The binder covered a surface of the SUKH-3 domain-containing protein from Coprococcus that consisted mostly of loops, where acidic side chains lay among hydrophobic ones. The binder itself was a helical minibinder of 90 residues. None of the designs was made or assayed; their structures and binding outcomes alike were computed.

Target sequence: MNANTKERLIDAGWSLERQIDVDEVIDTLNSRGFLLTDKNIFFLKQYGLLEFELENRNEIFKDIVHKNFNPLKAIGKNLYKESLEYLEDEYDIEGINTVIPIGENDNGNMLILCTGDNVFYGYTDGCLVKYGNTIEEMLDCVIGENIMPEYID

Starting binder sequence: MSELQKILIELYREVMAAKSPSKGEMYLYKALKEHNETIGQELTEEEKEEIREELGISEEELERFLKGLKQFKEQFDEYMERKEEKEEEN

Computed backbone of the complex, before any changes:
Amino acid sequence: MNANTKERLIDAGWSLERQIDVDEVIDTLNSRGFLLTDKNIFFLKQYGLLEFELENRNEIFKDIVHKNFNPLKAIGKNLYKESLEYLEDEYDIEGINTVIPIGENDNGNMLILCTGDNVFYGYTDGCLVKYGNTIEEMLDCVIGENIMPEYID
Amino acid sequence: MSELQKILIELYREVMAAKSPSKGEMYLYKALKEHNETIGQELTEEEKEEIREELGISEEELERFLKGLKQFKEQFDEYMERKEEKEEEN
Repeated sequence: MNANTKERLIDAGWSLERQIDVDEVIDTLNSRGFLLTDKNIFFLKQYGLLEFELENRNEIFKDIVHKNFNPLKAIGKNLYKESLEYLEDEYDIEGINTVIPIGENDNGNMLILCTGDNVFYGYTDGCLVKYGNTIEEMLDCVIGENIMPEYID
Repeated sequence: MSELQKILIELYREVMAAKSPSKGEMYLYKALKEHNETIGQELTEEEKEEIREELGISEEELERFLKGLKQFKEQFDEYMERKEEKEEEN
């Protein structure tokens, strides 16, 4: 994990020993039809509920961008498991049917999703990107902006 | 107009109309996937002026766009190199 990624995490309240209570998050996600794996729960206990106000590195998009790992914000009032089932039809991706919403990117315009194995994606209206196959890759992509995401299309 | 000028004019319009940074980046990615070598070429000051007139934008606006496109191209080129290296290791 790159030094600037770690710096941004620490500034948001992260530590290697961070463990938050995720019972409410799990219960709410379950009530919306989402099933969490042990890997998903591990991520949420350490990184869940973190929020970030980050300046984008690229001059074209140089603005403060809000990002969060808050599943309750990601689901809002209307997001249920069935709301994401069409992704199976749209994309031939292993495990896409297991995705759960874990947060938001782009000031809430983009969902952050992960599969049961913690493969991370970003999704908004017709734009699917892959952030990483591991927590560290996703953090370096989304928070550190050190790795370009894979644009799926 | 040159091929490069036409590509940049269309790309500017798509990127600036995008609803979010991630969508804008998708357009940059697609343009580089199709036109990487052309986008790497230099523009003359006259060509830049023609682009500014066509888009109705300031010198500062165009230079910011060109700088950001160059930054993104560097990331894209590194990404493509890493992807090719991994495929060769299979």

Binder helix 2 reached from target I60 and F61 to D106, C127 and Y151. Helix 4 lay along target N58, E59 and I60 and continued to M148.

The first trial, S20->K, changed a binder loop serine that touched and hydrogen-bonded to target D106. The predicted verdict was an equivalent binder, so the starting design remained the best so far. The lysine met target N109 and formed a salt bridge with D125, perhaps just repaying the bonds lost.

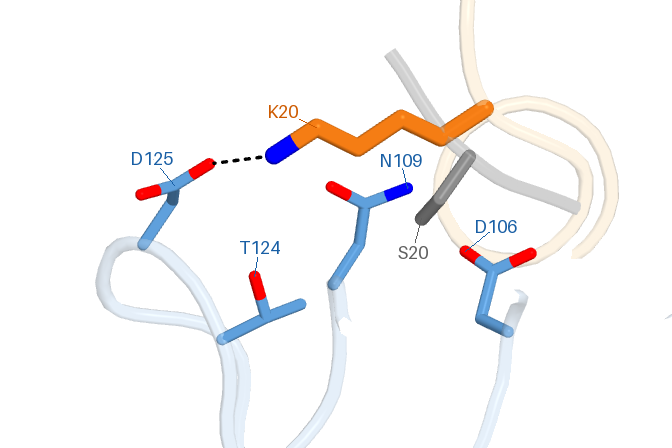
S20->K, with the old side chain in gray, the new one in orange, and target D106, N109 and D125 in blue. Dashes in these pictures mark polar contacts in a single prediction; some don't hold up in repeat predictions, and the text doesn't count them.

K23->Y replaced a helix 2 lysine that rested against target T124 and C127 and bonded to the D125 backbone. With this swap, the modelled complex held about as before. Tyrosine kept the T124 contact and the backbone bond, suggesting that the positive charge was dispensable.

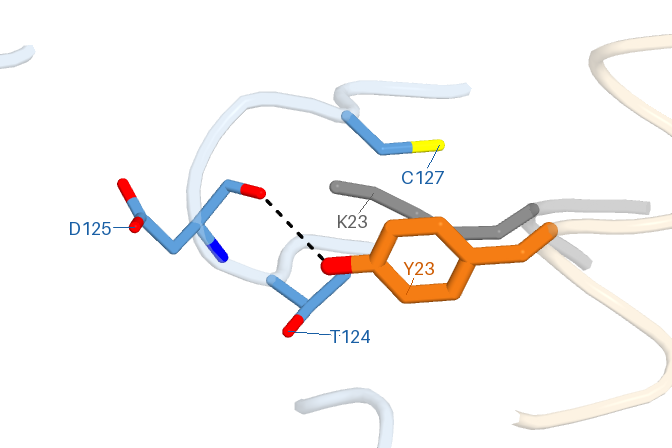
K23->Y beside target T124, D125 and C127.

In helix 4, Y79->V shortened a side chain that touched target M148. Carrying it, the computed complex appeared about as stable as the best design so far. Valine still reached M148, so the ring seemed unnecessary for that contact.

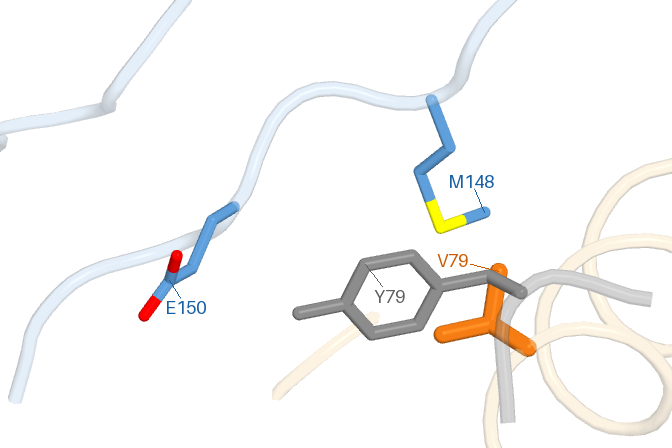
Y79->V near target M148 and E150.

K30->R altered the helix 2 lysine that formed a salt bridge with target D153. So edited, the binder was expected to bind about as strongly. Arginine gave up the bridge and only grazed target G126, implying that the ion pair had contributed little.

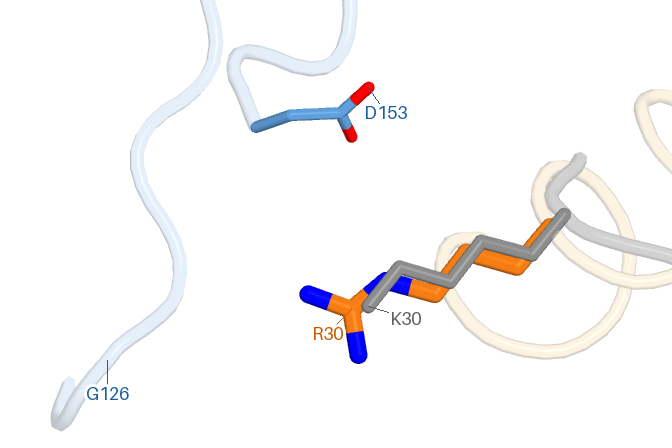
K30->R with target G126 and D153.

G68->L added a side chain in helix 4, where glycine made a backbone hydrogen bond to target N58. Next to the best design so far, the variant was predicted to bind worse. Leucine touched target I60, but the bond disappeared and binder L28 lost both I60 and F61. The added bulk probably held the target loop away.

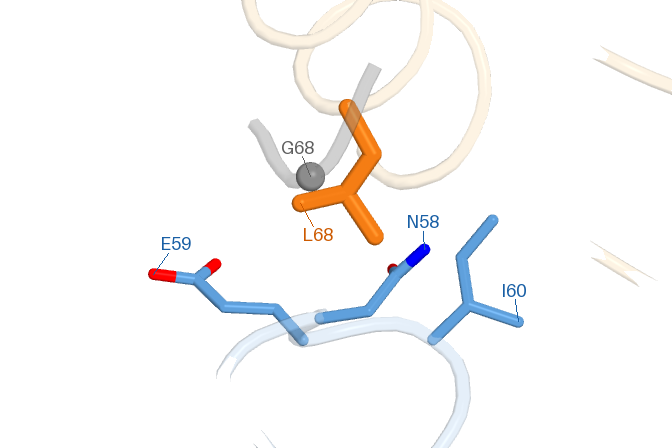
G68->L against target N58, E59 and I60.

G68->N put a smaller, polar residue at the same contact with target N58. The computed consequence for complex formation was a loss. Asparagine met target E59 and I60, yet the N58 bond and binder L28's contact with I60 again vanished. Polarity apparently did not relieve the crowding.

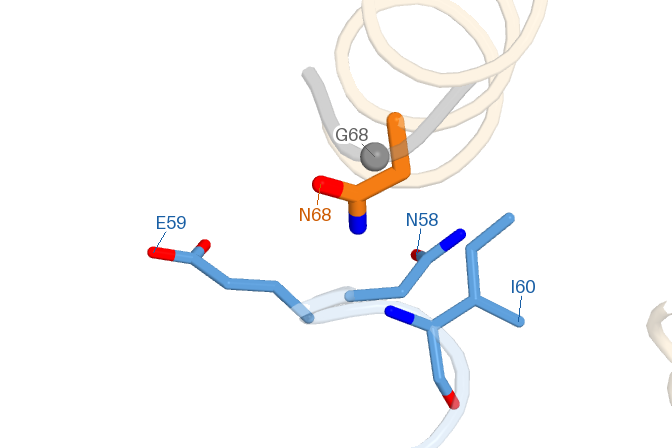
G68->N against target N58, E59 and I60.

G68->E exchanged that N58-bonded glycine for an acid. The prediction was an impaired binder. Glutamate touched target N58 through I60 and bonded to the E59 backbone, while binder L28 lost I60 and F61. Repulsion from E59 may have contributed, though the neutral swaps pointed to size as the shared problem.

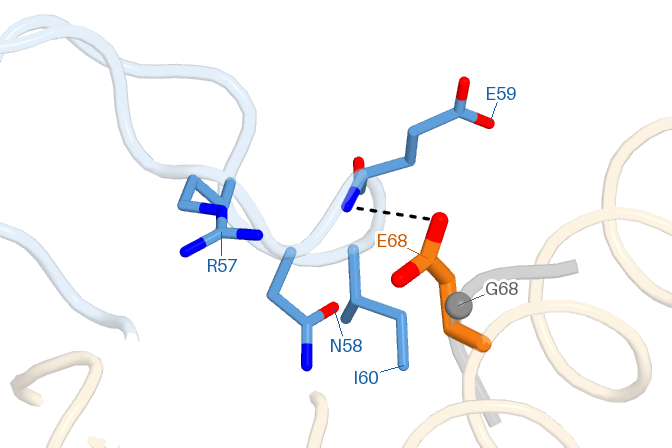
G68->E among target R57, N58, E59 and I60.

S20->R returned to the loop serine bonded to target D106. After this swap, the predicted complex was about as strong as before. Arginine lay against target N109 instead; as with lysine, the serine's bond seemed replaceable.

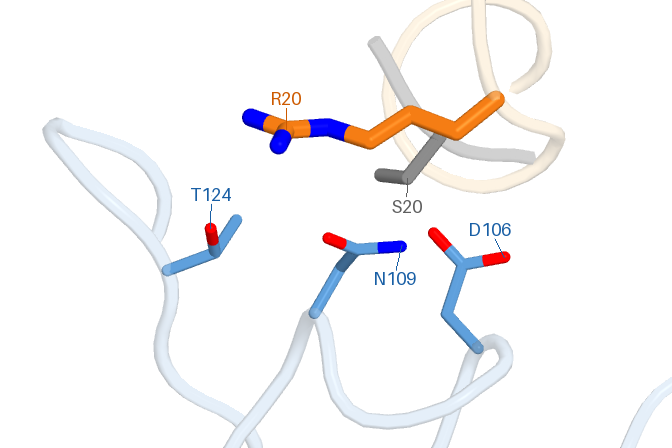
S20->R near target D106, N109 and T124.

F72->R placed a charge in helix 4 where phenylalanine leaned on target M148. Carrying it, the modelled complex appeared less stable than the best design so far. Arginine contacted target N58 instead, probably depriving the methionine of useful hydrophobic cover.

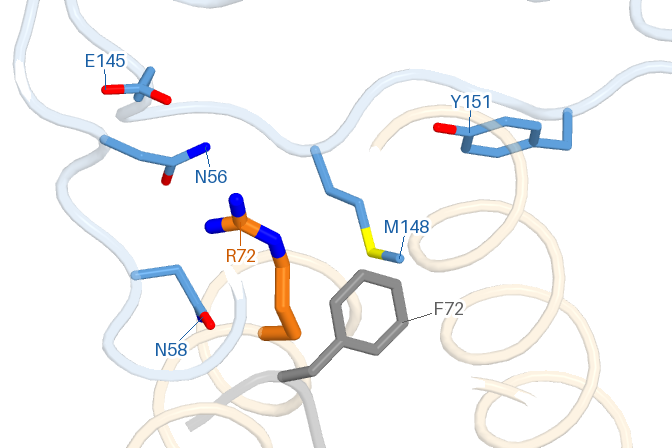
F72->R with target N58, M148 and Y151.

Y79->D substituted an acid for another neighbor of target M148. With this edit, the binder was predicted to bind about as strongly. Aspartate made no lasting contact with the target, which, together with the valine result, suggested that position 79 was peripheral.

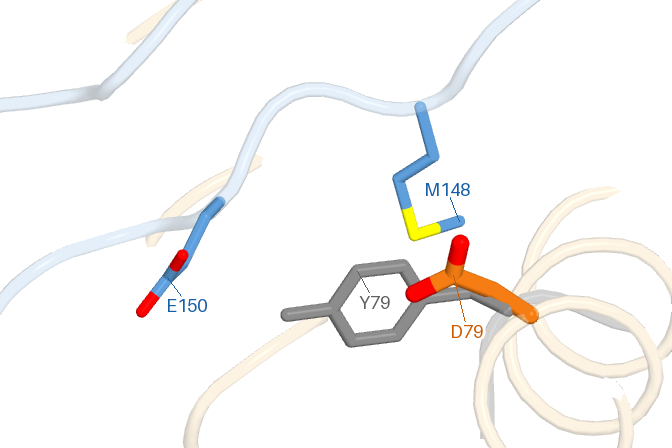
Y79->D near target M148 and E150.

P21->Y, still made on the starting design, replaced a helix 2 proline that touched target F61 and D106. Next to that design, the variant was predicted to bind better, and it became the best design so far. Tyrosine lay against target F61, D63 and V65 and hydrogen-bonded to D63. Its ring likely extended the hydrophobic contact while its hydroxyl suited the polar rim.

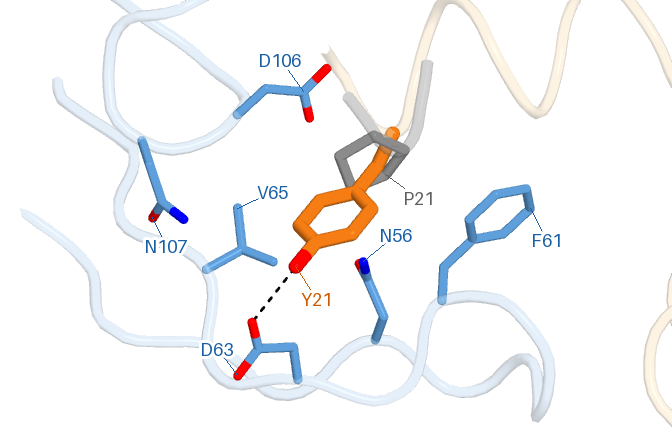
P21->Y among target F61, D63, V65 and D106.

With Y21 in place, K67->I changed a helix 4 lysine that lay along target E59 and formed a salt bridge with it. The computed consequence was a gain in binding, and the swap was carried forward. Isoleucine kept the contact without the charge. Exposed salt bridges often yield little, and a less flexible, nonpolar side chain may have better suited the glutamate's carbon stem.

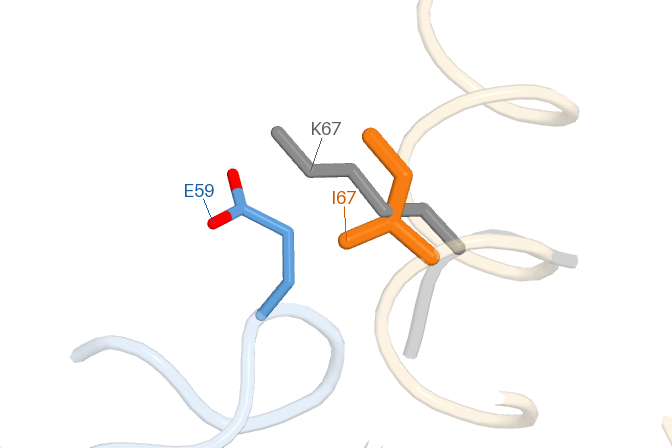
K67->I beside target E59.

Q71->R replaced a helix 4 glutamine that touched target N58 and bonded to the E59 backbone. The predicted verdict was a severely impaired binder. Arginine traded those interactions for a salt bridge with E59, and binder E25 and L28 lost target F61. The new ion pair apparently could not make up for a poorly seated loop.

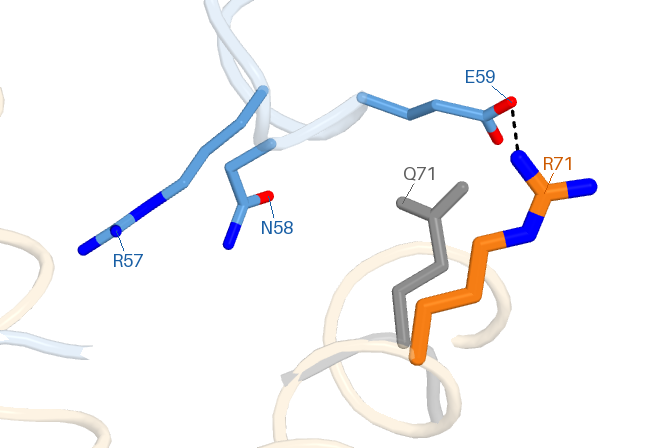
Q71->R with target R57, N58 and E59.

G68->D introduced a short acid at the glycine whose backbone bonded to target N58. Owing to this swap, the modelled complex weakened greatly. Aspartate bonded to the backbone of target E59 and I60, but binder L28 lost I60 and F61. Every replacement tried here had separated L28 from I60, consistent with a lack of room.

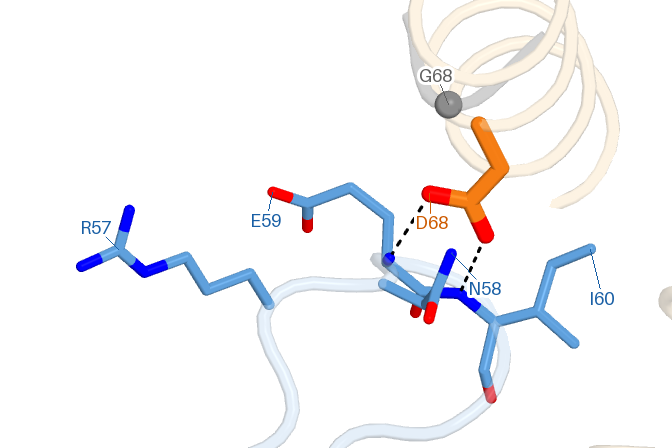
G68->D among target R57, N58, E59 and I60.

R64->E reversed the charge of a helix 4 arginine that, in the best design so far, touched target E59 and formed a salt bridge with it. Carrying this swap, the computed complex appeared far less stable. Glutamate only brushed target E59, I60 and K62, and binder L28 lost F61. Turning attraction to E59 into repulsion was the likely cause.

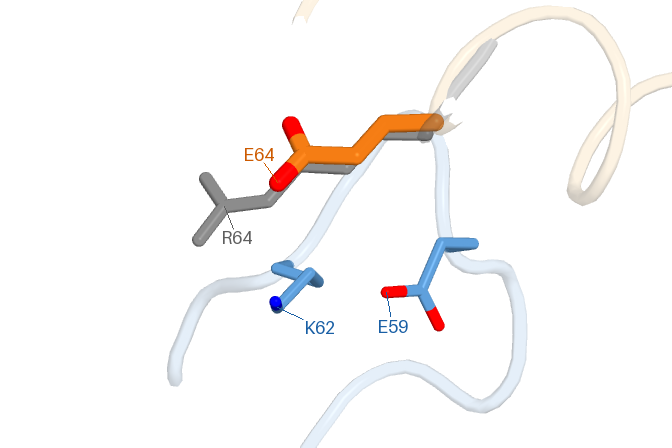
R64->E near target E59 and K62.

G24->A added a methyl group to a helix 2 glycine that scarcely reached target F61. So edited, the binder was expected to bind less strongly. Alanine made fuller contact with F61, while binder Y79 lost target E150. These contacts did not clearly explain the result.

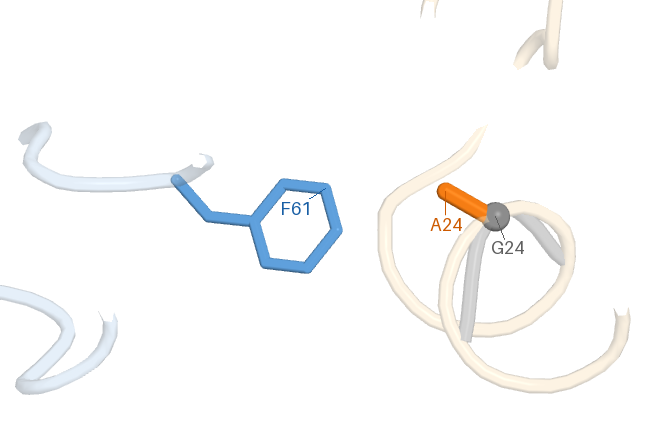
G24->A beside target F61.

E25->Q neutralized a helix 2 glutamate that touched target F61 and Y151 and hydrogen-bonded to the latter. Next to the best design so far, the variant was predicted to bind better, and the swap was kept. Glutamine retained only F61, while binder Y21 gained a backbone hydrogen bond to target D106. A neutral amide was probably easier to bury beside an aromatic ring on an acidic surface.

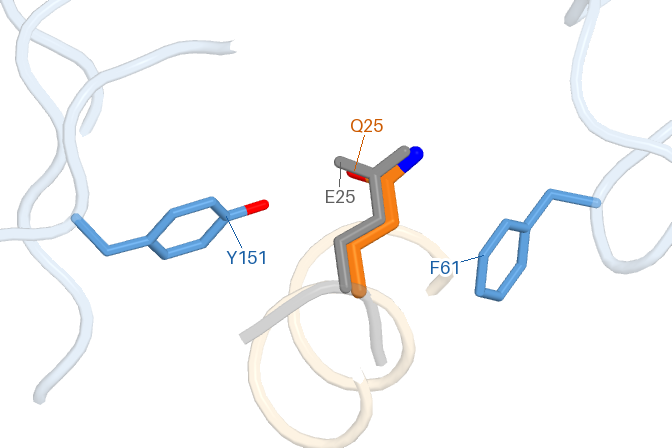
E25->Q with target F61 and Y151.

F76->Q put a polar side chain in helix 4 where phenylalanine rested on target M148. The predicted consequence was a large loss of binding. Glutamine still touched M148, but presumably made a poor substitute for a broad nonpolar ring; binder Y21 also lost its backbone bond to target D106.

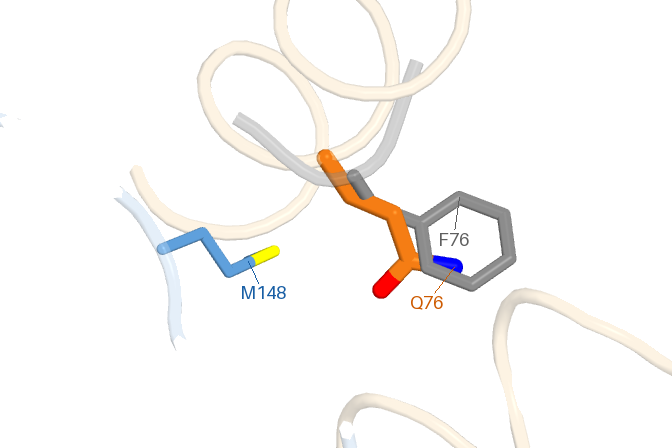
F76->Q against target M148.

The best design overall was P21->Y + K67->I + E25->Q. It was predicted to bind far better than the starting design, and its interface was modelled with confidence.

Final binder sequence: MSELQKILIELYREVMAAKSYSKGQMYLYKALKEHNETIGQELTEEEKEEIREELGISEEELERFLIGLKQFKEQFDEYMERKEEKEEEN

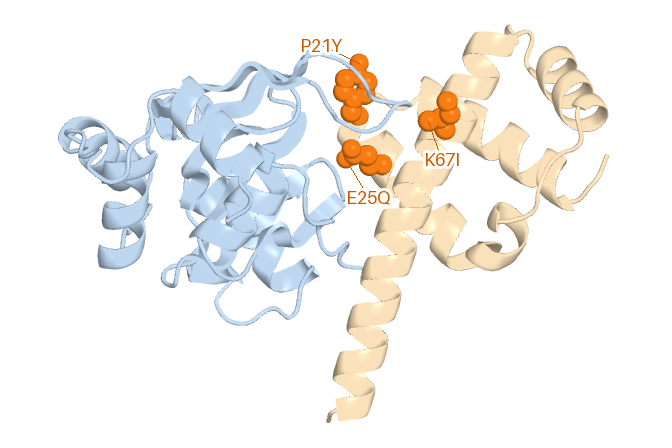
The whole final complex, with the target in pale blue, the binder in pale orange and the side chains from P21->Y + K67->I + E25->Q as orange spheres.

Taken together, the predictions favored a binder that fitted closely around the target loop from N58 to F61. On helix 2, that meant tyrosine at 21 to reach target F61, D63 and V65, glycine at 24, a neutral amide at 25, and apparently an undisturbed hydrophobic L28. On helix 4, it meant arginine at 64 and nonpolar isoleucine at 67 beside target E59, glycine at 68, and glutamine at 71 to bond to the loop backbone. Target M148 offered a second anchor, best served among the residues tried by the binder's phenylalanines at 72 and 76.

Binder positions 20, 23, 30 and 79 tolerated their swaps without predicted benefit. The predictions disfavored side chains at 24 and 68, an acid at 64, arginine at 71, and polar replacements at 72 and 76. A new salt bridge or hydrogen bond was no reliable sign of progress, especially when it came at the cost of hydrophobic contact with target I60 and F61.